Nanobody variants against Bacillus subtilis frataxin

The target is the intracellular iron chaperone frataxin from Bacillus subtilis: MDVFSEYLAGIADPFHRERTEEVLTWIKNKYPNLHTEIKWNQPMFTDHGTFIIGFSVSKKHLAVAPEKVTIAHVEDDIVKAGYDYTEQLIRIPWNGPVDYTLLEKMIEFNILDKADCSTFWRK

The starting binder is a nanobody of 124 residues: QVQLVESGGGLVQPGGSLRLSCAASGFDFDGYWMNWVRQPPGKGLEWVSGISFFSVRKTYADSVEGRFTIIRDNDKKMVYLQMTSLKTEDTAVYYCARETYTGYLGGRRVLVVEGQGTQVTVSS

The predicted pose of the binder on its target:
């Protein structure tokens, strides 16, 4: 039983659902020590109680939330991937490829940088 | 205490140039996207330009694109707005603003105006 199953079933567009499932499953398999949960109706991964990465679905993109410190850290990599972004979110278009190297970089940076973090969000 | 101090405004003729400065202190300046907003006489605030953490992305309102350049210097904690080809419609009080959000996962963007601004008047 997958904590993401109900969330995925609620995604109406089958291409968006399939893409979202692919990304979430890839993270679960590559980082099995991360805890999976739904908060604020959004799928996310945490480590020892601190937020690592989260996702949301919109009409045009899969939004990735890695916290703003991490966006700043990988800003050049986001641009090289061709993604639009804000201070808080990276926007992966449904009609383009997922840059899994960028996802790895963000997840691994957060695991290391937040190893001693005792709050859900960075301070 | 967060402080943003704008300067460099003045009276300039149409077609002229001006460079605005914004000195920042009291917060982690490198960790914010920075923006310029302006308030024309008798009107509300309107967004002018924005710049990402390390100047990788610069954005402009349609009305100023090609004429204004946003610049940041993270070592000096400064934001600048280089204005050229000024028009009477550019007359306003200009503020720099840091970008914040109402939440962590795609909240509404809030541009925080914290300084007194600098007056730009474009008149013949």
């Amino acid at each position: 039983m997958d904590v993401f199953s109900e969330y995925l079933a609620g995604i109406a567009d089958p291409f968006h659902r399939e893409r979202t499932e692919e990304v979430l499953t890839w993270i679960k398999n590559k980082y099995p020590n991360l805890h999976t949960e739904i908060k604020w109706n959004q799928p996310m991964f945490t480590d020892h109680g601190t937020f690592i990465i989260g996702f949301s679905v919109s009409k045009k993109h899969l939004a990735v939330a890695p916290e703003k410190v991490t966006i700043a850290h990988v800003e050049d990599d986001i641009v090289k991937a061709g993604y639009d972004y804000t201070e808080q979110l990276i926007r992966i278009p449904w009609n383009g490829p997922v840059d899994y190297t960028l996802l790895e970089k963000m997840i691994e940076f957060n695991i290391l940088d937040k190893a001693d973090c005792s709050t859900f969000w960075r301070k | 205490q967060v402080q943003l101090v704008e300067s460099g405004g003045g009276l300039v003729q149409p077609g002229g140039s001006l460079r605005l400065s914004c000195a920042a202190s009291g917060f982690d300046f490198d960790g914010y996207w920075m923006n310029w907003v302006r308030q024309p006489p008798g009107k509300g605030l309107e967004w002018v330009s924005g710049i990402s953490f390390f100047s990788v992305r610069k954005t402009y309102a349609d009305s100023v694109e090609g004429r204004f350049t946003i610049i940041r210097d993270n070592d000096k904690k400064m934001v600048y707005l280089q204005m050229t080809s000024l028009k009477t419609e550019d007359t306003a009080v200009y503020y720099c603003a840091r970008e914040t959000y109402t939440g962590y996962l795609g909240g509404r963007r809030v541009l925080v105006v914290e300084g007194q601004g600098t007056q730009v008047t474009v008149s013949s």

Numbering runs sequentially along each chain, with no antibody scheme. All structures and binding effects here are computed, and none has been measured at the bench.

The site has three parts. A helical stretch of the target, K68 to V79, faces binder residues 31 and 52 to 56. An acidic target loop, D84 to L89, meets the binder's W33, R57 and Y101. Finally, a largely aromatic patch of target W40, Q42, F51 and W121 receives the binder's Y104 and L105. Each mutant is made from the best design so far, the baseline, and compared with it.

1. The G to L mutant at position 106 is predicted to bind far less avidly than the baseline. The glycine only grazes target Q88 and L89, yet with leucine the nanobody cannot be placed reliably. Perhaps there is no room for a side chain, or the binder loop needs a backbone shape that glycine adopts easily. Glycine stays.

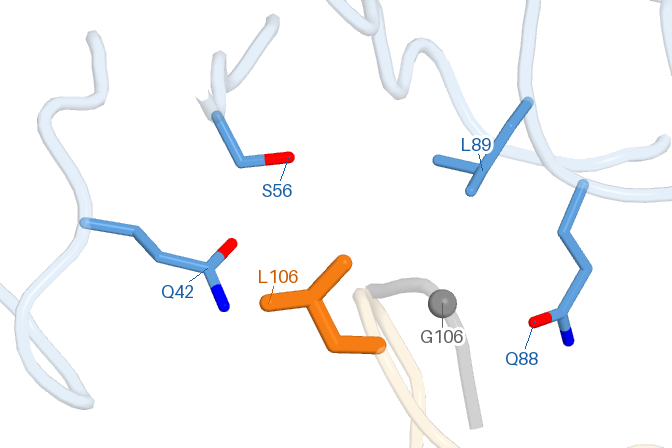
G to L at position 106, with the old residue in gray, the new in orange, and target Q42, S56, Q88 and L89 in blue. Throughout, dashed lines are the polar contacts of just the one model drawn; the text counts only contacts that most of the models share.

2. For F to K at position 54 together with V to L at position 56, the computed outcome is a large improvement. Where F54 rested on target A72, K54 makes a salt bridge to D76 and a backbone hydrogen bond to E75. L56 keeps valine's contacts with target E75 and V79 and also reaches D76. Elsewhere, binder W33 gains a backbone hydrogen bond to target E87. Charge pairing and fuller packing could both help, though this mutant cannot separate them. Both edits enter the baseline.

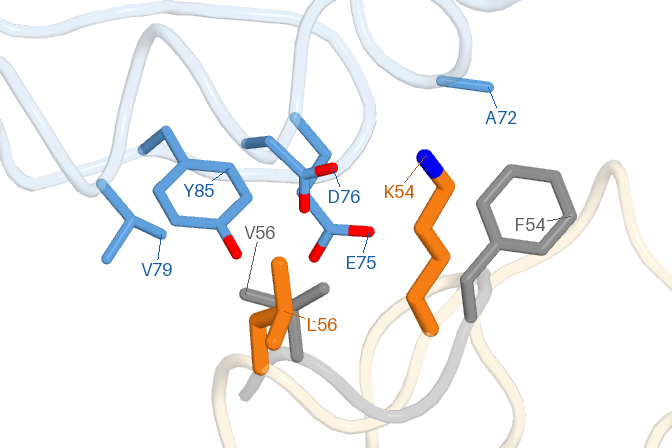
F to K at position 54 and V to L at position 56, with target A72, E75, D76, V79 and Y85.

3. Next is G to I at position 31: predicted binding improves. Glycine offered target K68 a backbone hydrogen bond, whereas isoleucine packs against it and the binder's neighboring Y32 picks up a hydrogen bond to it. Lysine has a long hydrocarbon stem, which plausibly suits a nonpolar partner. I31 is carried forward.

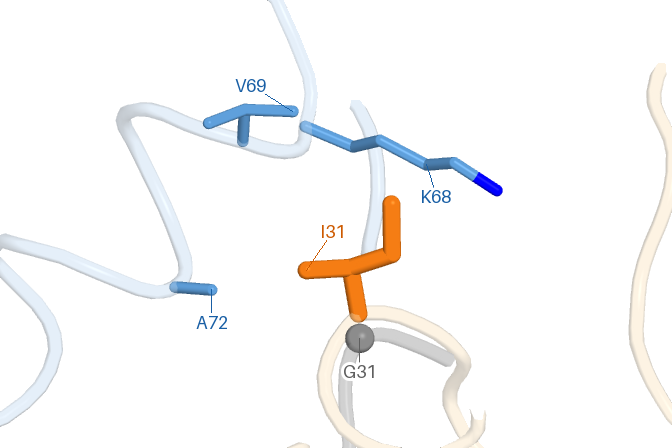
G to I at position 31, beside target K68, V69 and A72.

4. The mutant with F to L at position 53 and T to E at position 100 looks, as modelled, like a long step backward. F53 lay against target I71, A72, E75 and E87, while T100 had no consistent partner. The mutant finds no dependable binding orientation. Losing a ring that spans helix and loop could be responsible, as could adding a negative charge near an acidic surface. Neither edit is kept.

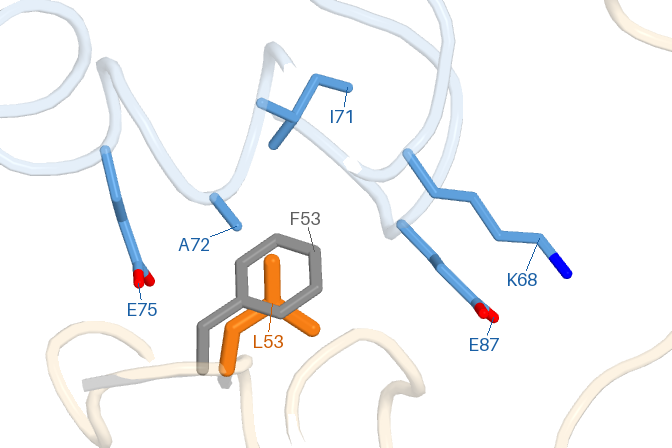
F to L at position 53, with target K68, I71, A72, E75 and E87.

5. For L to E at position 56, the computed verdict is slightly detrimental. Glutamate still lies against target E75 and V79, but it brings a like charge close to D76, and binder K54 loses its salt bridge to that aspartate. The retained packing and new hydrogen bonds elsewhere may soften the repulsion. The baseline keeps leucine.

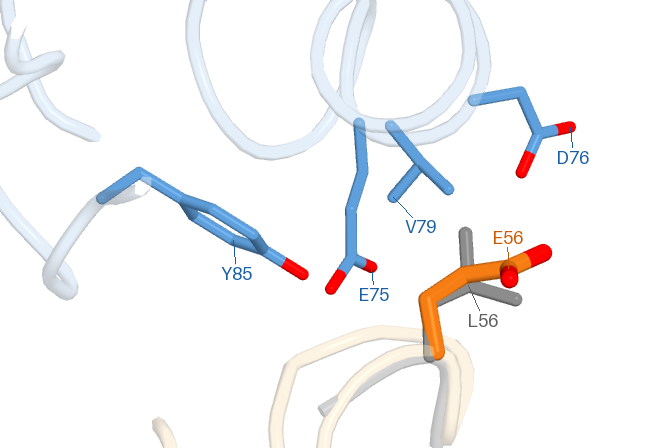
L to E at position 56, facing target E75, D76, V79 and Y85.

6. Introducing Y to H at position 101 is expected to raise binding slightly. Histidine sits against target E87 and Q88 as tyrosine did, and adds a hydrogen bond to E87. Binder I31 and G103 also regain backbone hydrogen bonds to target K68 and Q88, respectively. A compact ring with a hydrogen bond donor seems well suited to this acidic loop, and H101 joins the baseline.

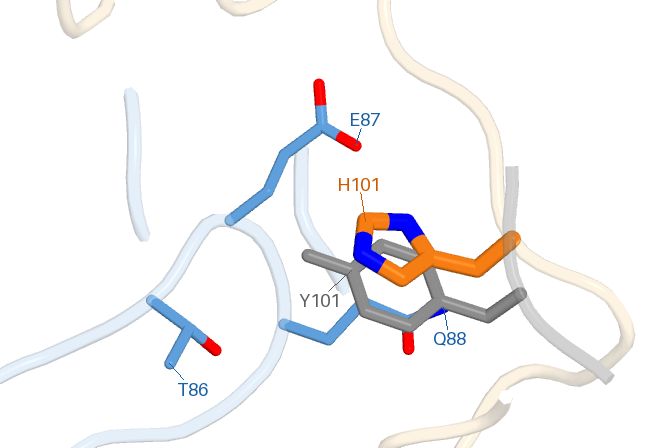
Y to H at position 101, with target T86, E87 and Q88.

7. The H to T mutant at position 101 is predicted to bind less avidly than the baseline. Threonine still touches target Q88 but gives up both the packing and the hydrogen bond with E87. It is probably too short to cover the loop as either ring does. Histidine stays.

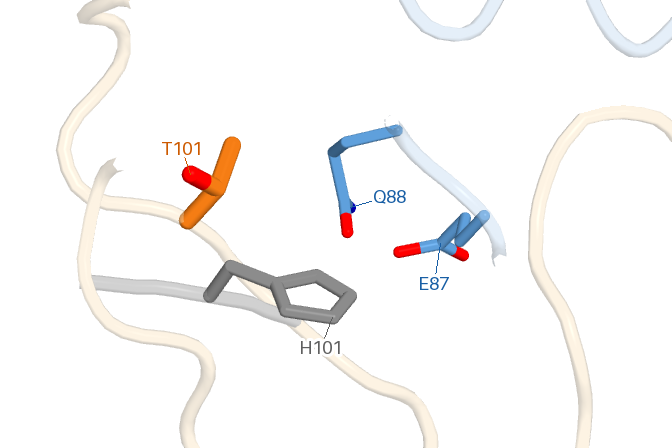
H to T at position 101, beside target E87 and Q88.

8. The modelled outcome of L to V at position 56 is a loss. Valine holds on to target E75 and V79 but no longer reaches D76. This reversion isolates one edit from mutant 2 and indicates that leucine contributes in its own right. Reach seems the likely reason, since the longer glutamate cost only a little despite its charge. L56 remains.

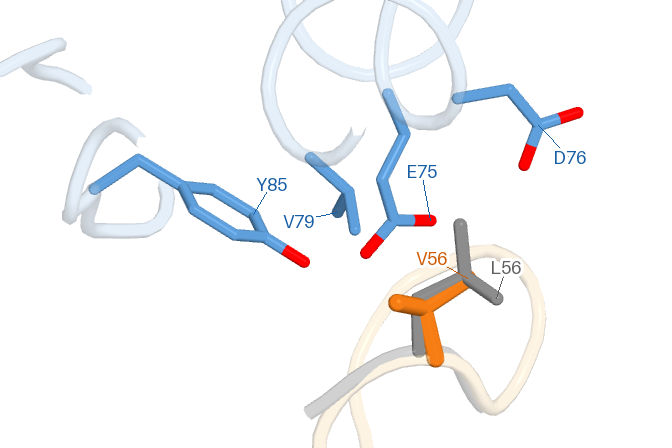
L to V at position 56, with target E75, D76, V79 and Y85.

9. Now take D to L at position 30 with T to F at position 100: predicted binding holds about level. Residue 30 only brushes target A72 with either side chain. T100 had a glancing contact with target E87, and phenylalanine finds no lasting partner. Both positions appear peripheral, leaving the added hydrophobic surface little to bury itself against. The baseline is unchanged.

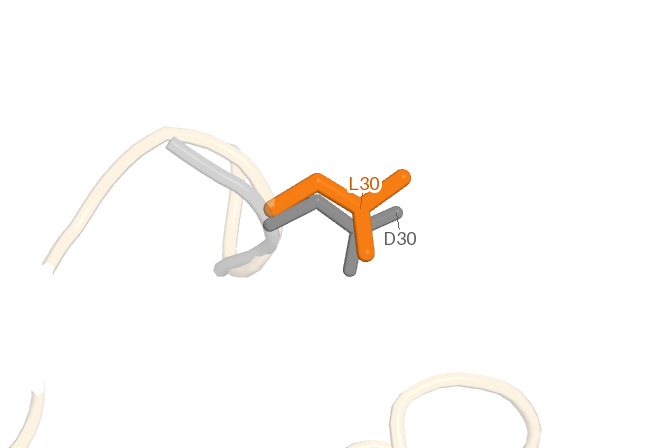
D to L at position 30, with no target residue near enough to draw.

10. The H to S mutant at position 101 looks like a step backward in the prediction. Serine makes a hydrogen bond to target Q88, but histidine's bond to E87 and its packing against both residues are gone. Binder I31 also loses hold of target K68. As with threonine, a small polar group seems a poor substitute for a ring, and H101 is retained.

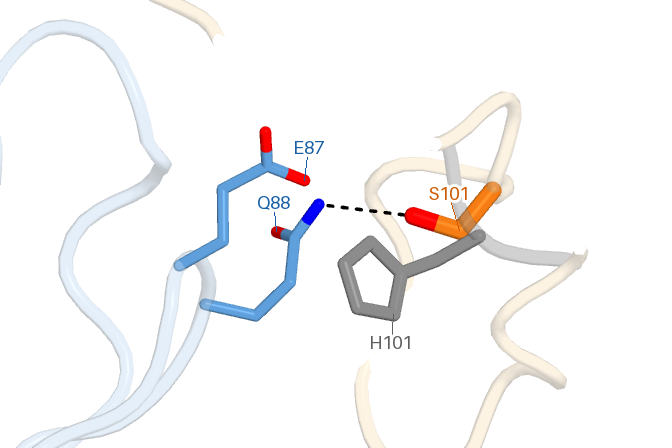
H to S at position 101, with target E87 and Q88.

11. For Y to W at position 104, the computed verdict is essentially neutral. Tyrosine leans on target W121, while tryptophan also spreads over target W40, Q42, M44, F51, G54 and A65. Meanwhile, binder H101 and G103 lose their hydrogen bonds to the target loop, and binder L105 parts from W40. The gains and losses may simply cancel, so a wider footprint need not mean a better design. Tyrosine stays.

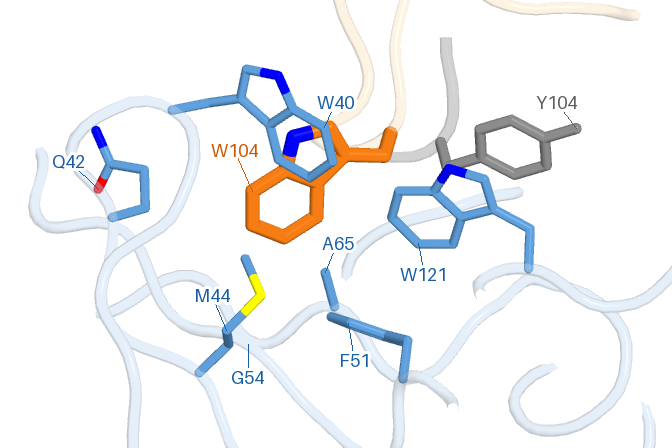
Y to W at position 104, among target W40, Q42, M44, F51, G54, A65 and W121.

12. Introducing L to G at position 105 is expected to lower binding. Leucine nestles against target W40, Q42, F51 and W121, whereas glycine merely skims the surface. Binder G103 and G106 also lose backbone hydrogen bonds to target Q88. The leucine probably both covers the aromatic patch and steadies its own glycine-rich loop, and it is kept.

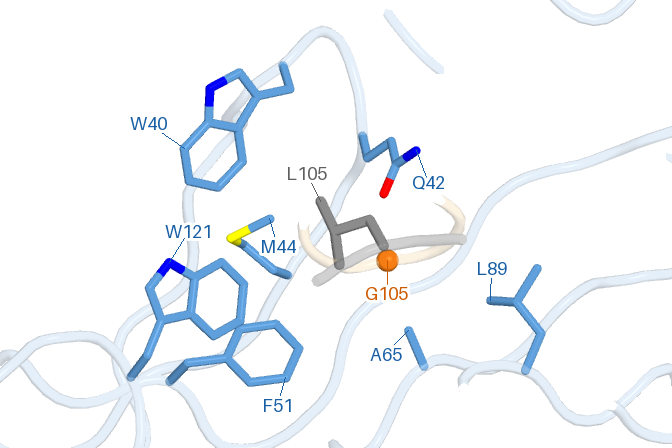
L to G at position 105, with target W40, Q42, M44, F51, A65, L89 and W121.

13. The W to V mutant at position 33 is predicted to bind less tightly than the baseline. Tryptophan lies along target Y85, T86 and E87, with a backbone hydrogen bond to E87. Valine retains only the packing against E87, presumably because a small branched side chain cannot span the loop as the broad indole does. W33 remains.

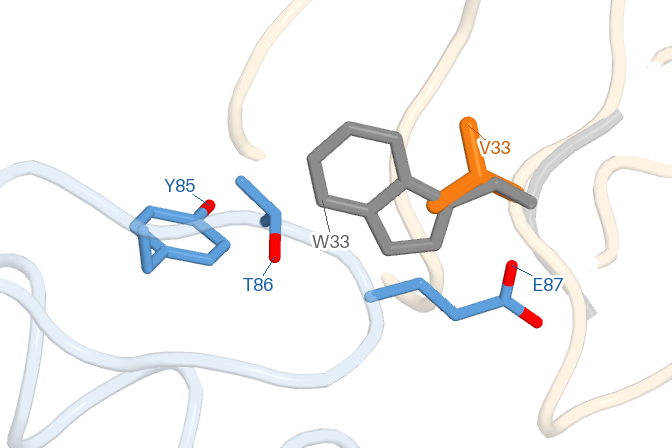
W to V at position 33, beside target Y85, T86 and E87.

14. The computed outcome of F to K at position 53 is a large loss. With the ring gone from between target I71, A72, E75 and E87, the complex has no trustworthy arrangement, so the lysine's contacts cannot be interpreted. Despite the acidic neighbors, this spot seems to need aromatic bulk more than positive charge. That also makes position 53 the likelier cause in mutant 4, without clearing the other edit. Phenylalanine stays.

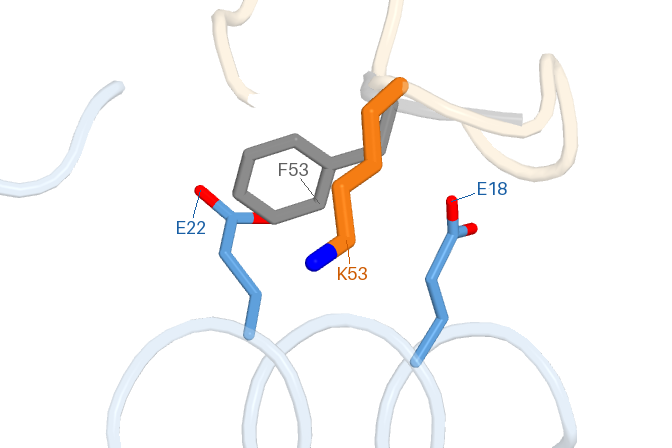
F to K at position 53, with the old binder superimposed on the new pose and target E18 and E22 drawn.

15. Consider E to H at position 99: modelled binding worsens. Glutamate packs against target E87 despite their like charges, and histidine hardly reaches it. Binder H101 also loses its hydrogen bond to E87, and binder I31 its contacts with target K68. Charge alone would suggest the opposite result. E99 may help position the binder loop, but the contacts do not settle this. The edit is dropped.

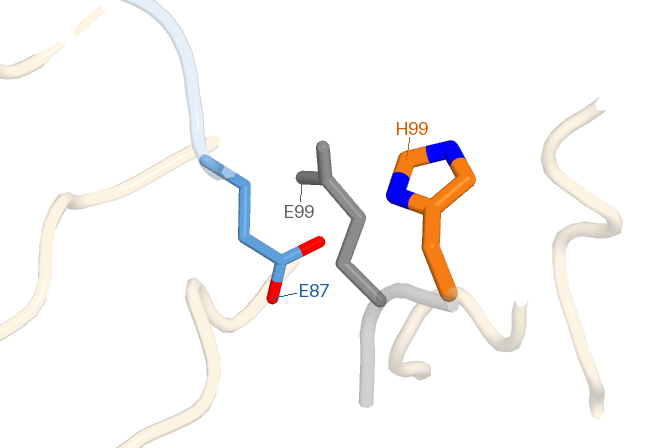
E to H at position 99, with target E87.

16. Honestly, the K to H mutant at position 54 looks like a wash in the prediction. Lysine's salt bridge to target D76 disappears, but histidine keeps the backbone hydrogen bond to E75, packs against A72, and adds hydrogen bonds to E75 and the A72 backbone. These contacts apparently stand in for the salt bridge. The baseline keeps K54.

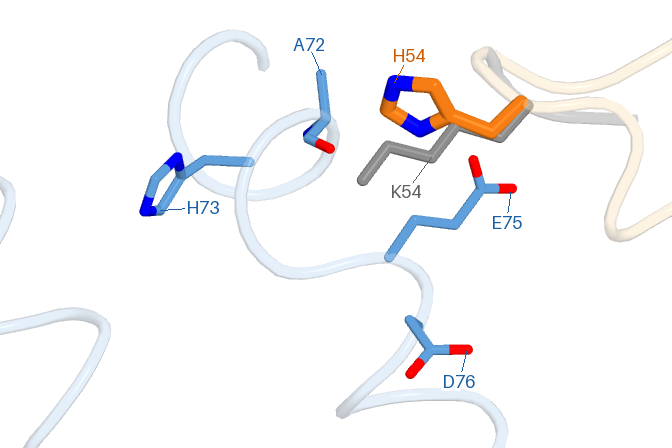
K to H at position 54, with target A72, H73, E75 and D76.

The best design overall is mutant 6: QVQLVESGGGLVQPGGSLRLSCAASGFDFDIYWMNWVRQPPGKGLEWVSGISFKSLRKTYADSVEGRFTIIRDNDKKMVYLQMTSLKTEDTAVYYCARETHTGYLGGRRVLVVEGQGTQVTVSS

It carries G to I at position 31, F to K at position 54, V to L at position 56 and Y to H at position 101. Its interface is modelled with confidence, and it is predicted to bind far better than the starting nanobody.

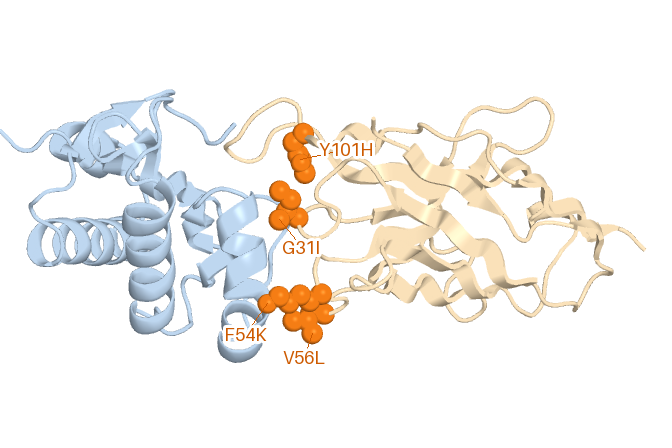
The whole final complex, with the target in pale blue, the binder in pale orange, and side chains that differ from the start as orange spheres.

Along the target helix, the predictions favor phenylalanine at binder position 53, bridging to target E87, and isoleucine at 31 against target K68. At 56 they favor leucine, uncharged and long enough to reach target D76. At 54, lysine and histidine serve about equally, suggesting a preference for a polar partner to target E75 or D76, although neither is compared with phenylalanine in isolation.

Against the target's acidic loop, they favor rings: tryptophan at binder position 33, and histidine slightly ahead of tyrosine at 101. Glutamate is preferred to histidine at 99. The aromatic patch calls for a hydrophobic side chain such as leucine at binder position 105, and accepts tyrosine or tryptophan at 104. Binder S52 hydrogen bonds to target E75 and binder R57 pairs with target D84, but their importance is untested.

The predictions argue against shrinking binder residues 33, 56, 101 or 105 and, more mildly, against an acid at 56. Hydrophobic side chains added together at 30 and 100 bring no evident benefit. Above all, the predictions favor keeping the aromatic ring at 53 and keeping bulk away from the glycine at 106.